# Designing a minibinder for an Aeromonas MoaD/ThiS family protein

The target is a MoaD/ThiS family protein from Aeromonas.

Target sequence: MNEINVSVSVPKAIGESSKITMFGTDSVFNIITNNTSSDVYERIFTNERKFNRFVLVYLNGERIKEPSTMLSNINNEIDIIIPMAGG

Starting binder: SEEELGLSSDSRREIRRIKRKIYDRLEAHIRRVNRSSGDDDGDEGDEDALMSRLSPSELEDAQEDIVKEIDKIMDKLSARDRRDLIWWLTNAD

Folding the sequences together gives this model.
């Protein structure tokens, strides 16, 4: 089981970005919900654990549409874009 | 510098283009809603005033349109330029 690095970037208007070192892997959903406050992740996800339709999430520069997507790299960048969240 | 930020001048132009297109579409949507309601208070020029007139559903529709336009731009970019634009979108406020 390998150590991995994860960054979670959120728009500054809604919260703070973070960097995480962890063992093994996890889903994008768990990474985001464990590393942002509830005010933040409630803007990202619907009650049905789907991304809101006005949210873009990129994993290592590739758009992902399923929060269940598992991290697969040693270095992982999760970028969350919410248009008009802070301008 | 722009090189230290990893952004090309093409990427910056595309971001500005996306924003302008999105605001034009949003304005057209607001004007359509105001026309059907019969409330013609068109003396605001402030983006925030335009946004406040939208119902929650209309705002989400506009935001989804922005998401779709960003998606289309991202599809045209190299992997490097895509990461640069992502950085701009998350850090430009």
């Amino acid at each position: 089981m390998n150590e991995i690095n994860v960054s979670v970037s959120v728009p500054k208007a809604i919260g703070e970005s973070s960097k995480i070192t962890m063992f093994g892997t996890d889903s994008v959903f768990n990474i985001i919900t464990n590393n942002t406050s509830s005010d933040v992740y409630e803007r990202i996800f619907t009650n049905e654990r789907k991304f809101n339709r006005f949210v873009l999430v990129y994993l290592n520069g590739e758009r992902i549409k399923e929060p269940s997507t598992m991290l697969s790299n040693i270095n992982n960048e999760i970028d969350i874009i919410i248009p008009m969240a802070g301008g | 510098s722009e090189e230290e930020l990893g952004l090309s001048s093409d990427s910056r132009r595309e971001i500005r283009r996306i924003k302008r297109k999105i605001y034009d579409r949003l304005e057209a949507h607001i004007r359509r809603v105001n026309r059907s309601s019969g409330d013609d208070d068109g003396d605001e020029g402030d983006e925030d005033a335009l946004m406040s007139r939208l119902s929650p559903s209309e705002l989400e529709d506009a935001q989804e349109d922005i998401v779709k336009e960003i998606d289309k731009i991202m599809d045209k970019l190299s992997a490097r330029d895509r990461r640069d634009l992502i950085w701009w979108l998350t850090n430009a406020d």

All structures and binding effects here are predictions from computer models, not measurements.

1. Is the interaction with the target likely to be reinforced by Glu60Ala? This glutamate, in the binder's third helix, forms a salt bridge with target Arg53 and rests against target Phe54. The interaction is likely left as is, so the starting design remains the running best. Alanine only grazes those residues. Binder Asp61 and Glu64 also pair with Arg53, which may make this bridge dispensable.

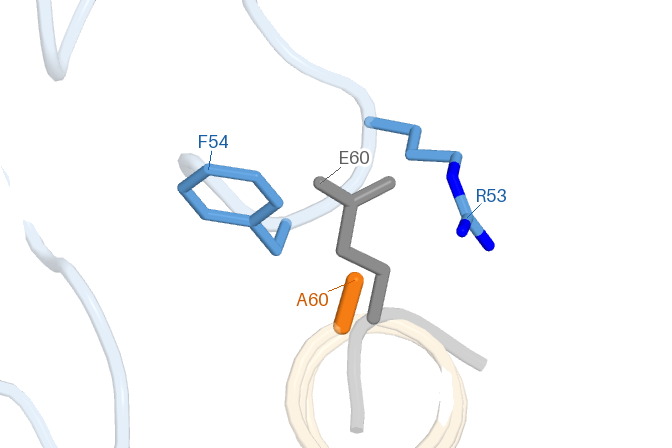
Glu60Ala beside target Arg53 and Phe54, with the old side chain gray, the new one orange and target residues blue. The close-ups each come from a single predicted structure, whose polar contacts are dashed; the discussion ignores those that don't recur across predictions.

2. Does Glu64Asp/Ile70Trp/Asp71Glu/Asp93Tyr weaken or strengthen predicted binding? On the third helix, Glu64 pairs with target Arg53, Ile70 sits against target Leu56, and Asp71 pairs with target Arg63; Asp93 has no steady contact. Binding weakens sharply in the model, and the set is dropped. No reliable binding arrangement emerges. Tryptophan may be too bulky beside Leu56, but the substitutions cannot be judged separately.

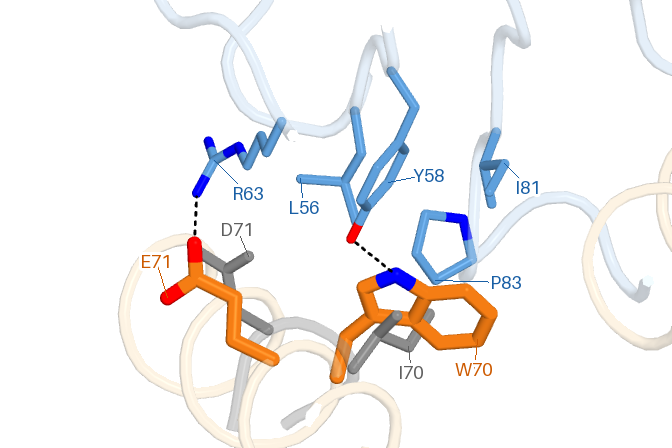
Ile70Trp and Asp71Glu with target Leu56, Tyr58, Arg63, Ile81 and Pro83.

3. Does the Val67Ala variant lose affinity for the target? Val67, on the third helix, nestles against target Phe54, Leu56 and Pro83. No, it gains predicted affinity and becomes the running best. Alanine reaches the same residues, so the smaller side chain may let the helix settle more comfortably. Elsewhere, binder Thr90 gains a backbone-to-backbone hydrogen bond with target Lys12, while binder Arg83 loses its hydrogen bond to the backbone of target Asn60.

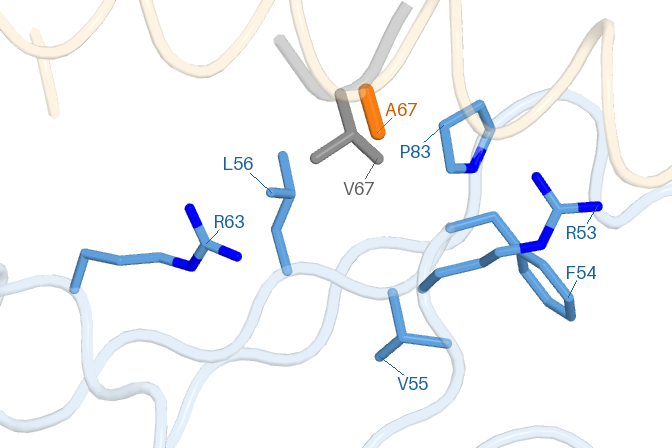
Val67Ala with nearby target residues, including Phe54, Leu56 and Pro83.

4. Is the interaction likely to be reinforced by Asp48Ala? Asp48 lies in the binder's second helix and has no lasting contact with the target. No, it is likely unchanged, and the aspartate stays. Alanine makes no steady contact either, so this charge appears to matter little.

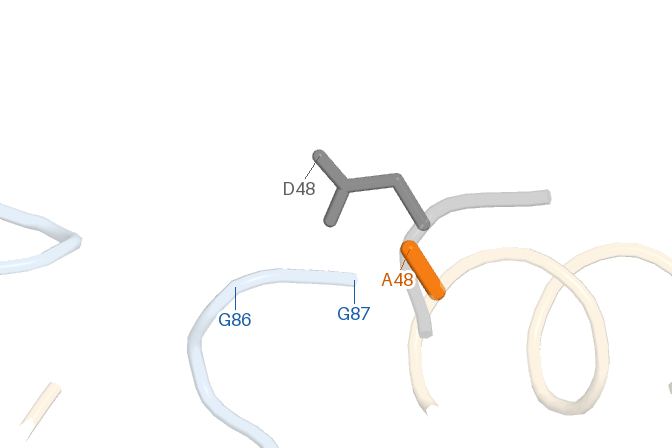
Asp48Ala with target Gly86 and Gly87.

5. Does Ile70Met, which replaces the binder residue lying against target Leu56, weaken or strengthen binding? It is predicted to weaken it greatly, and isoleucine is kept. Methionine reaches beyond Leu56 to target Tyr58 and Ile81, but the binder shifts. New contacts form with target Phe54 and Pro83, while binder Glu60 and Asp61 lose their salt bridges to target Arg53. The longer side chain may push the helix out of place, so touching more residues need not mean fitting better.

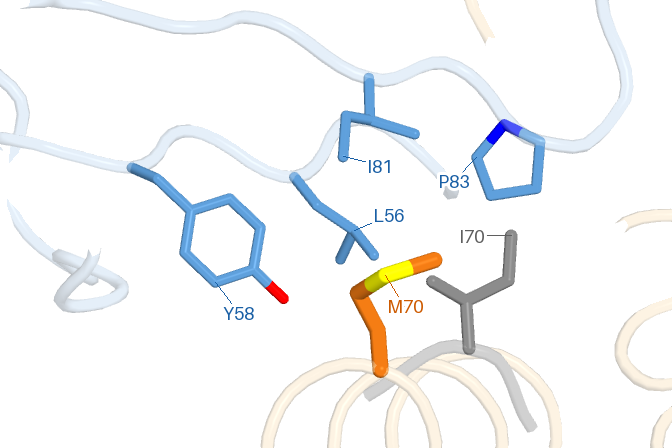
Ile70Met with target Leu56, Tyr58, Ile81 and Pro83.

6. Does the Leu59Phe variant lose affinity? Leu59, early in the third helix, just brushes target Met84. No, predicted affinity is preserved, and the running best stands. The ring lies against target Met84 and Gly87, but extra packing on this potentially flexible tail seems to earn little.

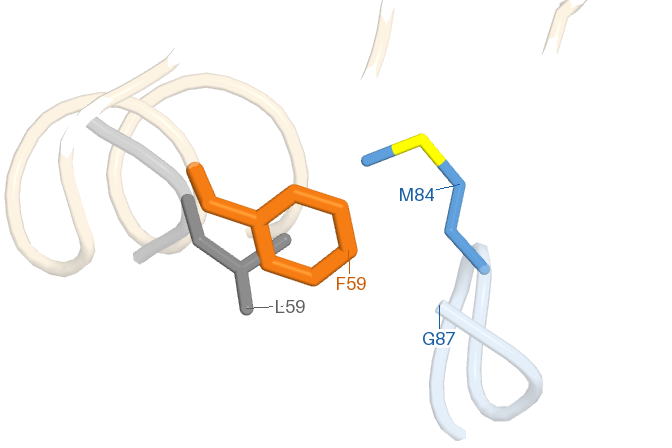
Leu59Phe with target Met84 and Gly87.

7. Is the interaction likely to be reinforced by Leu54Val/Leu59Pro/Glu60Phe/Leu89Ile? Loop residue Leu54 has no steady contact, Leu59 grazes target Met84, Glu60 meets target Arg53 and Phe54, and Leu89, in the fourth helix, touches target Ile81. No, it is likely undermined severely, and the set is discarded. Ile89 still meets Ile81, but the other new residues make no steady contact. The binder shifts, losing packing on Met84 and the bridge from its Asp61 to Arg53. Proline may distort the third helix, though this step does not isolate it.

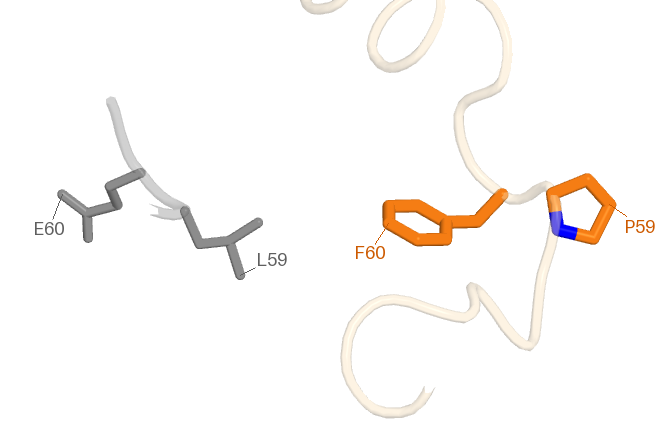
Glu60Phe and Leu59Pro, with the old binder laid onto the new pose and no target residue close enough to draw.

8. Does Asp48Ala/Ile66Ala/Lys76Gly/Ala79Pro weaken or strengthen binding? Of these binder residues, only Ile66, on the third helix, steadily touches the target, at Pro83 and Met84. Neither: predicted binding holds steady, and nothing is carried forward. Ala66 keeps the Pro83 contact but not Met84, and binder Arg83 loses a salt bridge with target Glu77. Neither lost contact seems essential, although effects within the set could cancel.

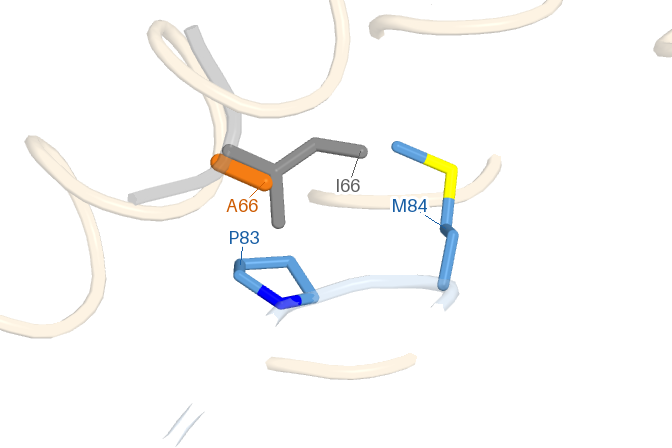
Ile66Ala with target Pro83 and Met84.

9. Does the Asp10Glu variant lose affinity? Asp10 sits in the binder's first helix, away from the target. No, computed affinity is about the same, and the running best is unchanged. Glutamate keeps the charge and likewise finds no partner on the target.

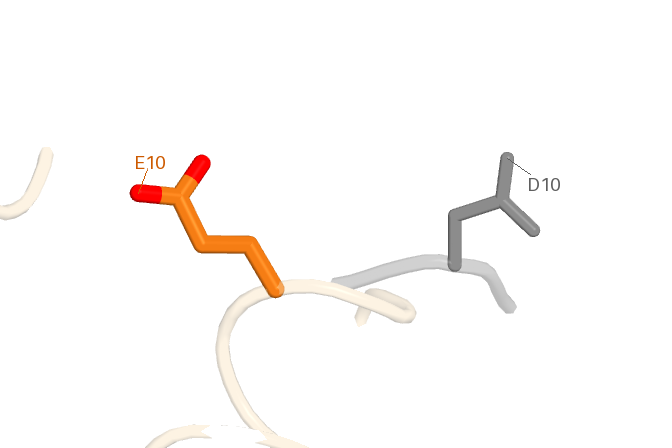
Asp10Glu, with the old binder laid onto the new pose and no target residue close enough to draw.

10. Is the interaction likely to be reinforced by Gly45Met/Arg83Lys/Thr90Ile/Asp93Gln? In the fourth helix, Arg83 pairs with target Glu77 and Thr90 shares a backbone hydrogen bond with target Lys12; the two loop residues have no steady contact. Yes, it is likely reinforced, and all four enter the running best. Ile90 lies against target Ser9, Asp79 and Ile80, Lys83 skims target Asn60, and Met45 and Gln93 remain unengaged. Nonpolar packing on the target's strands is a plausible source of the gain, but the credit belongs to the set.

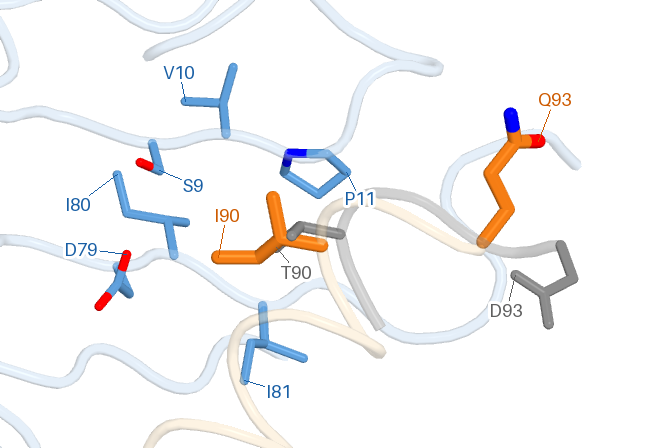
Thr90Ile and Asp93Gln with nearby target residues, including Ser9, Asp79 and Ile80.

11. Does Ala62Tyr/Gln63Tyr/Glu64Trp/Arg82Leu weaken or strengthen binding? Ala62 grazes target Met84, while Gln63 touches target Phe54 and Met84 and hydrogen-bonds to the backbone of target Pro83. Glu64 pairs with target Arg53, and Arg82 engages target Tyr58, Gly61 and Glu62. Predicted binding weakens drastically, so the set is dropped. The model cannot place the binder with confidence. Three consecutive aromatic residues may crowd the interface while removing useful polar groups.

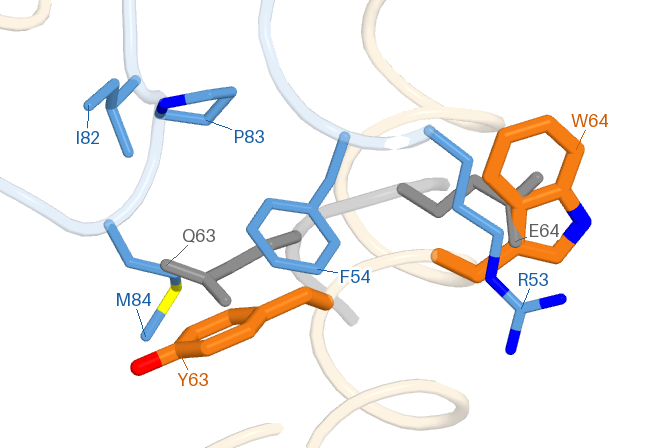
Gln63Tyr and Glu64Trp with target Arg53, Phe54, Ile82, Pro83 and Met84.

12. Does the Gln63Ile/Ile66Val/Lys83Tyr/Ile90Thr variant lose affinity? Gln63 and Ile66 both meet target Pro83 and Met84, with Gln63 also touching target Phe54. Lys83 skims target Asn60, and Ile90 covers target Ser9, Asp79 and Ile80. Yes, a great deal of predicted affinity is lost, and the running best stands. Again, no dependable arrangement appears. Isoleucine cannot make glutamine's side-chain hydrogen bond, and threonine reverses part of step 10, but either explanation is only an inference.

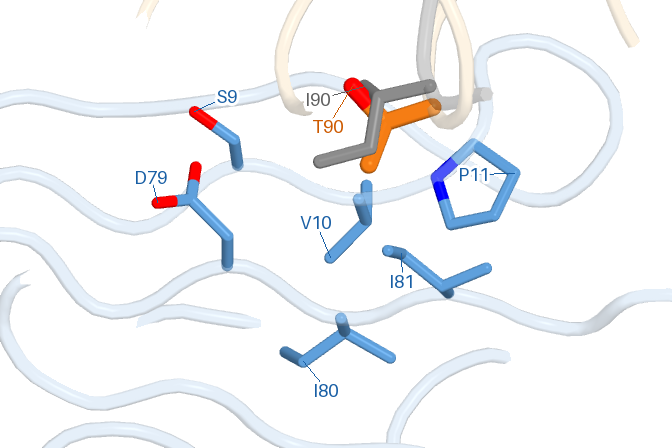
Ile90Thr with nearby target residues, including Ser9, Asp79 and Ile80.

13. Is the interaction likely to be reinforced by Glu64Ala, which removes a side chain that leans on target Arg53 and pairs with its charge? No, it is likely left as is, and glutamate stays. Alanine touches target Arg53 and Phe54 without a salt bridge. As in step 1, the neighboring acidic residues may compensate.

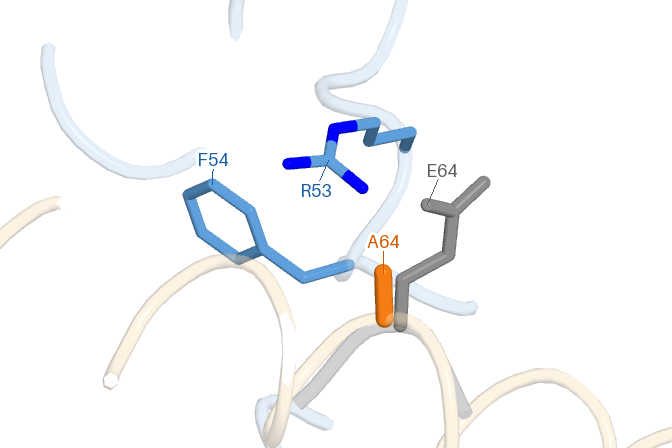
Glu64Ala with target Arg53 and Phe54.

14. Does Arg82Ile weaken or strengthen binding? This fourth-helix arginine rests on target Tyr58, hydrogen-bonds to the backbone of target Gly61 and pairs with target Glu62. Neither, by the prediction, so arginine is retained. Isoleucine only brushes Gly61, and binder Ile86 loses touch with target Ile81. The contacts do not explain why these losses cost so little.

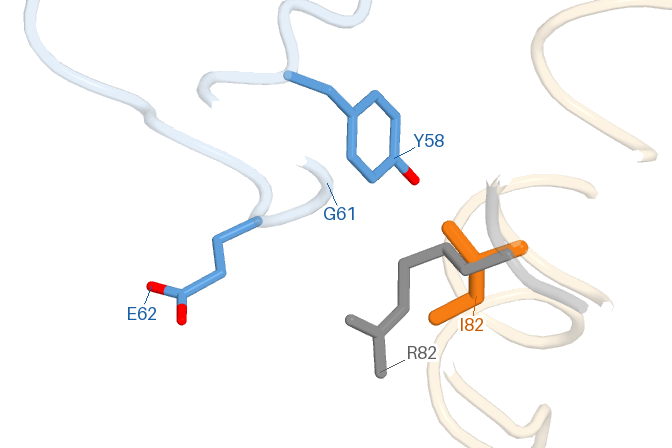
Arg82Ile with target Tyr58, Gly61 and Glu62.

15. Does the Gln63Met/Ile70Val/Arg82Phe/Ile86Lys variant lose affinity? Gln63 meets target Phe54, Pro83 and Met84, and Ile70 meets target Leu56. Arg82 engages target Tyr58, Gly61 and Glu62, while Ile86 covers target Tyr58, Asp79 and Ile81. Yes, predicted affinity falls steeply, and the set is discarded. The binder docks differently: Met63 touches Phe54, Leu56 and Pro83 without the hydrogen bond, Val70 touches Leu56 and Tyr58, and Phe82 has no steady contact. Lys86 leaves Tyr58 and Ile81 to pair with target Glu77 and Asp79. Those bridges may be a poor trade for nonpolar packing, though no single cause is established.

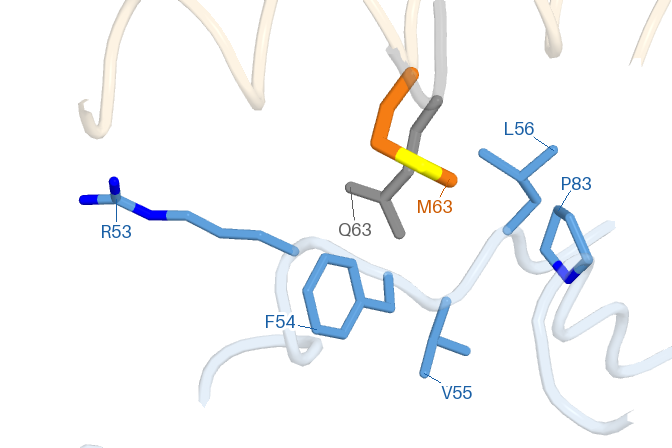
Gln63Met with target residues including Phe54, Leu56 and Pro83, the old binder laid onto the new pose.

16. Is the interaction likely to be reinforced by Ile66Met, at the binder position lying against target Pro83 and Met84? Yes, it is likely reinforced, and this becomes the running best. Methionine keeps only the Pro83 contact. Binder Tyr23 replaces Leu26 against Met84, binder Glu64 now touches target Phe54, and binder Lys83 touches target Gly61. Since Ala66 also kept only Pro83, without a gain in step 8, the benefit may come from the surrounding adjustments.

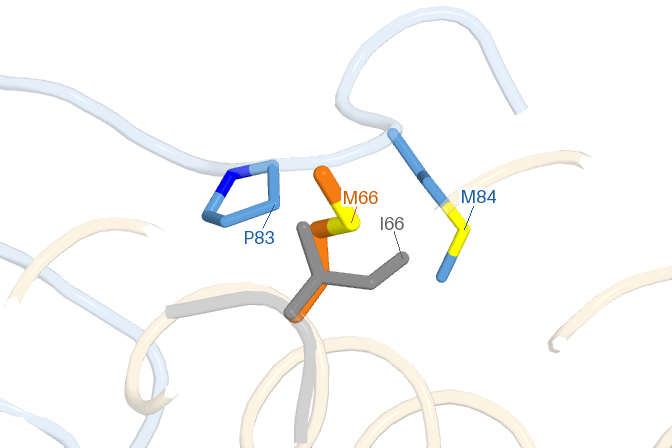
Ile66Met with target Pro83 and Met84.

The best design overall combines Gly45Met/Ile66Met/Val67Ala/Arg83Lys/Thr90Ile/Asp93Gln. It is predicted to bind far better than the start, through a confidently modelled interface.

Final binder: SEEELGLSSDSRREIRRIKRKIYDRLEAHIRRVNRSSGDDDGDEMDEDALMSRLSPSELEDAQEDMAKEIDKIMDKLSARDRKDLIWWLINAQ

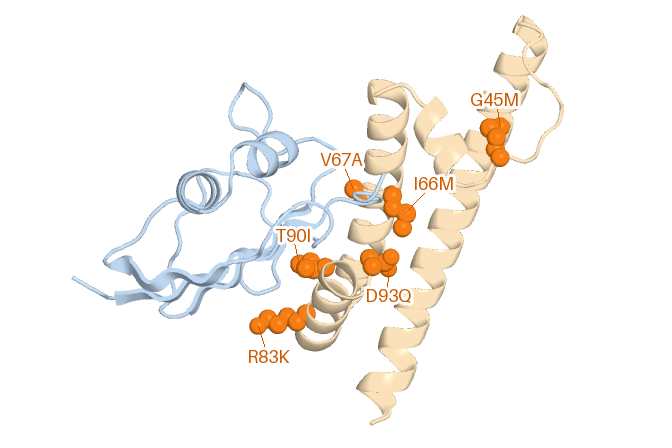
The final complex, with the target pale blue, the binder pale orange and side chains that differ from the start as orange spheres.

The predictions favor a close nonpolar fit between the binder's third helix and target Phe54, Leu56 and Pro83. Binder position 67 prefers small alanine to valine, 66 prefers flexible methionine to isoleucine, and 70 prefers isoleucine to methionine. Gln63 is worth keeping for its hydrogen bond to the Pro83 backbone: every variant replacing it fares much worse, though always alongside other substitutions.

On the fourth helix, the favored design places nonpolar Ile86, Leu89 and Ile90 against the target's strands, around Ser9, Tyr58, Asp79 and Ile81. Acidic binder residues at 60, 61 and 64 complement target Arg53, binder Asp71 pairs with target Arg63, and binder Arg82 with target Glu62. Glu60, Glu64 and Arg82 can each be replaced singly at little predicted cost.

The predictions argue against lengthening position 70 and, less certainly, against clustered aromatics at 62 to 64, proline at 59 or a charge at 86. Above all, they disfavor new contacts that come at the price of displacing the binder.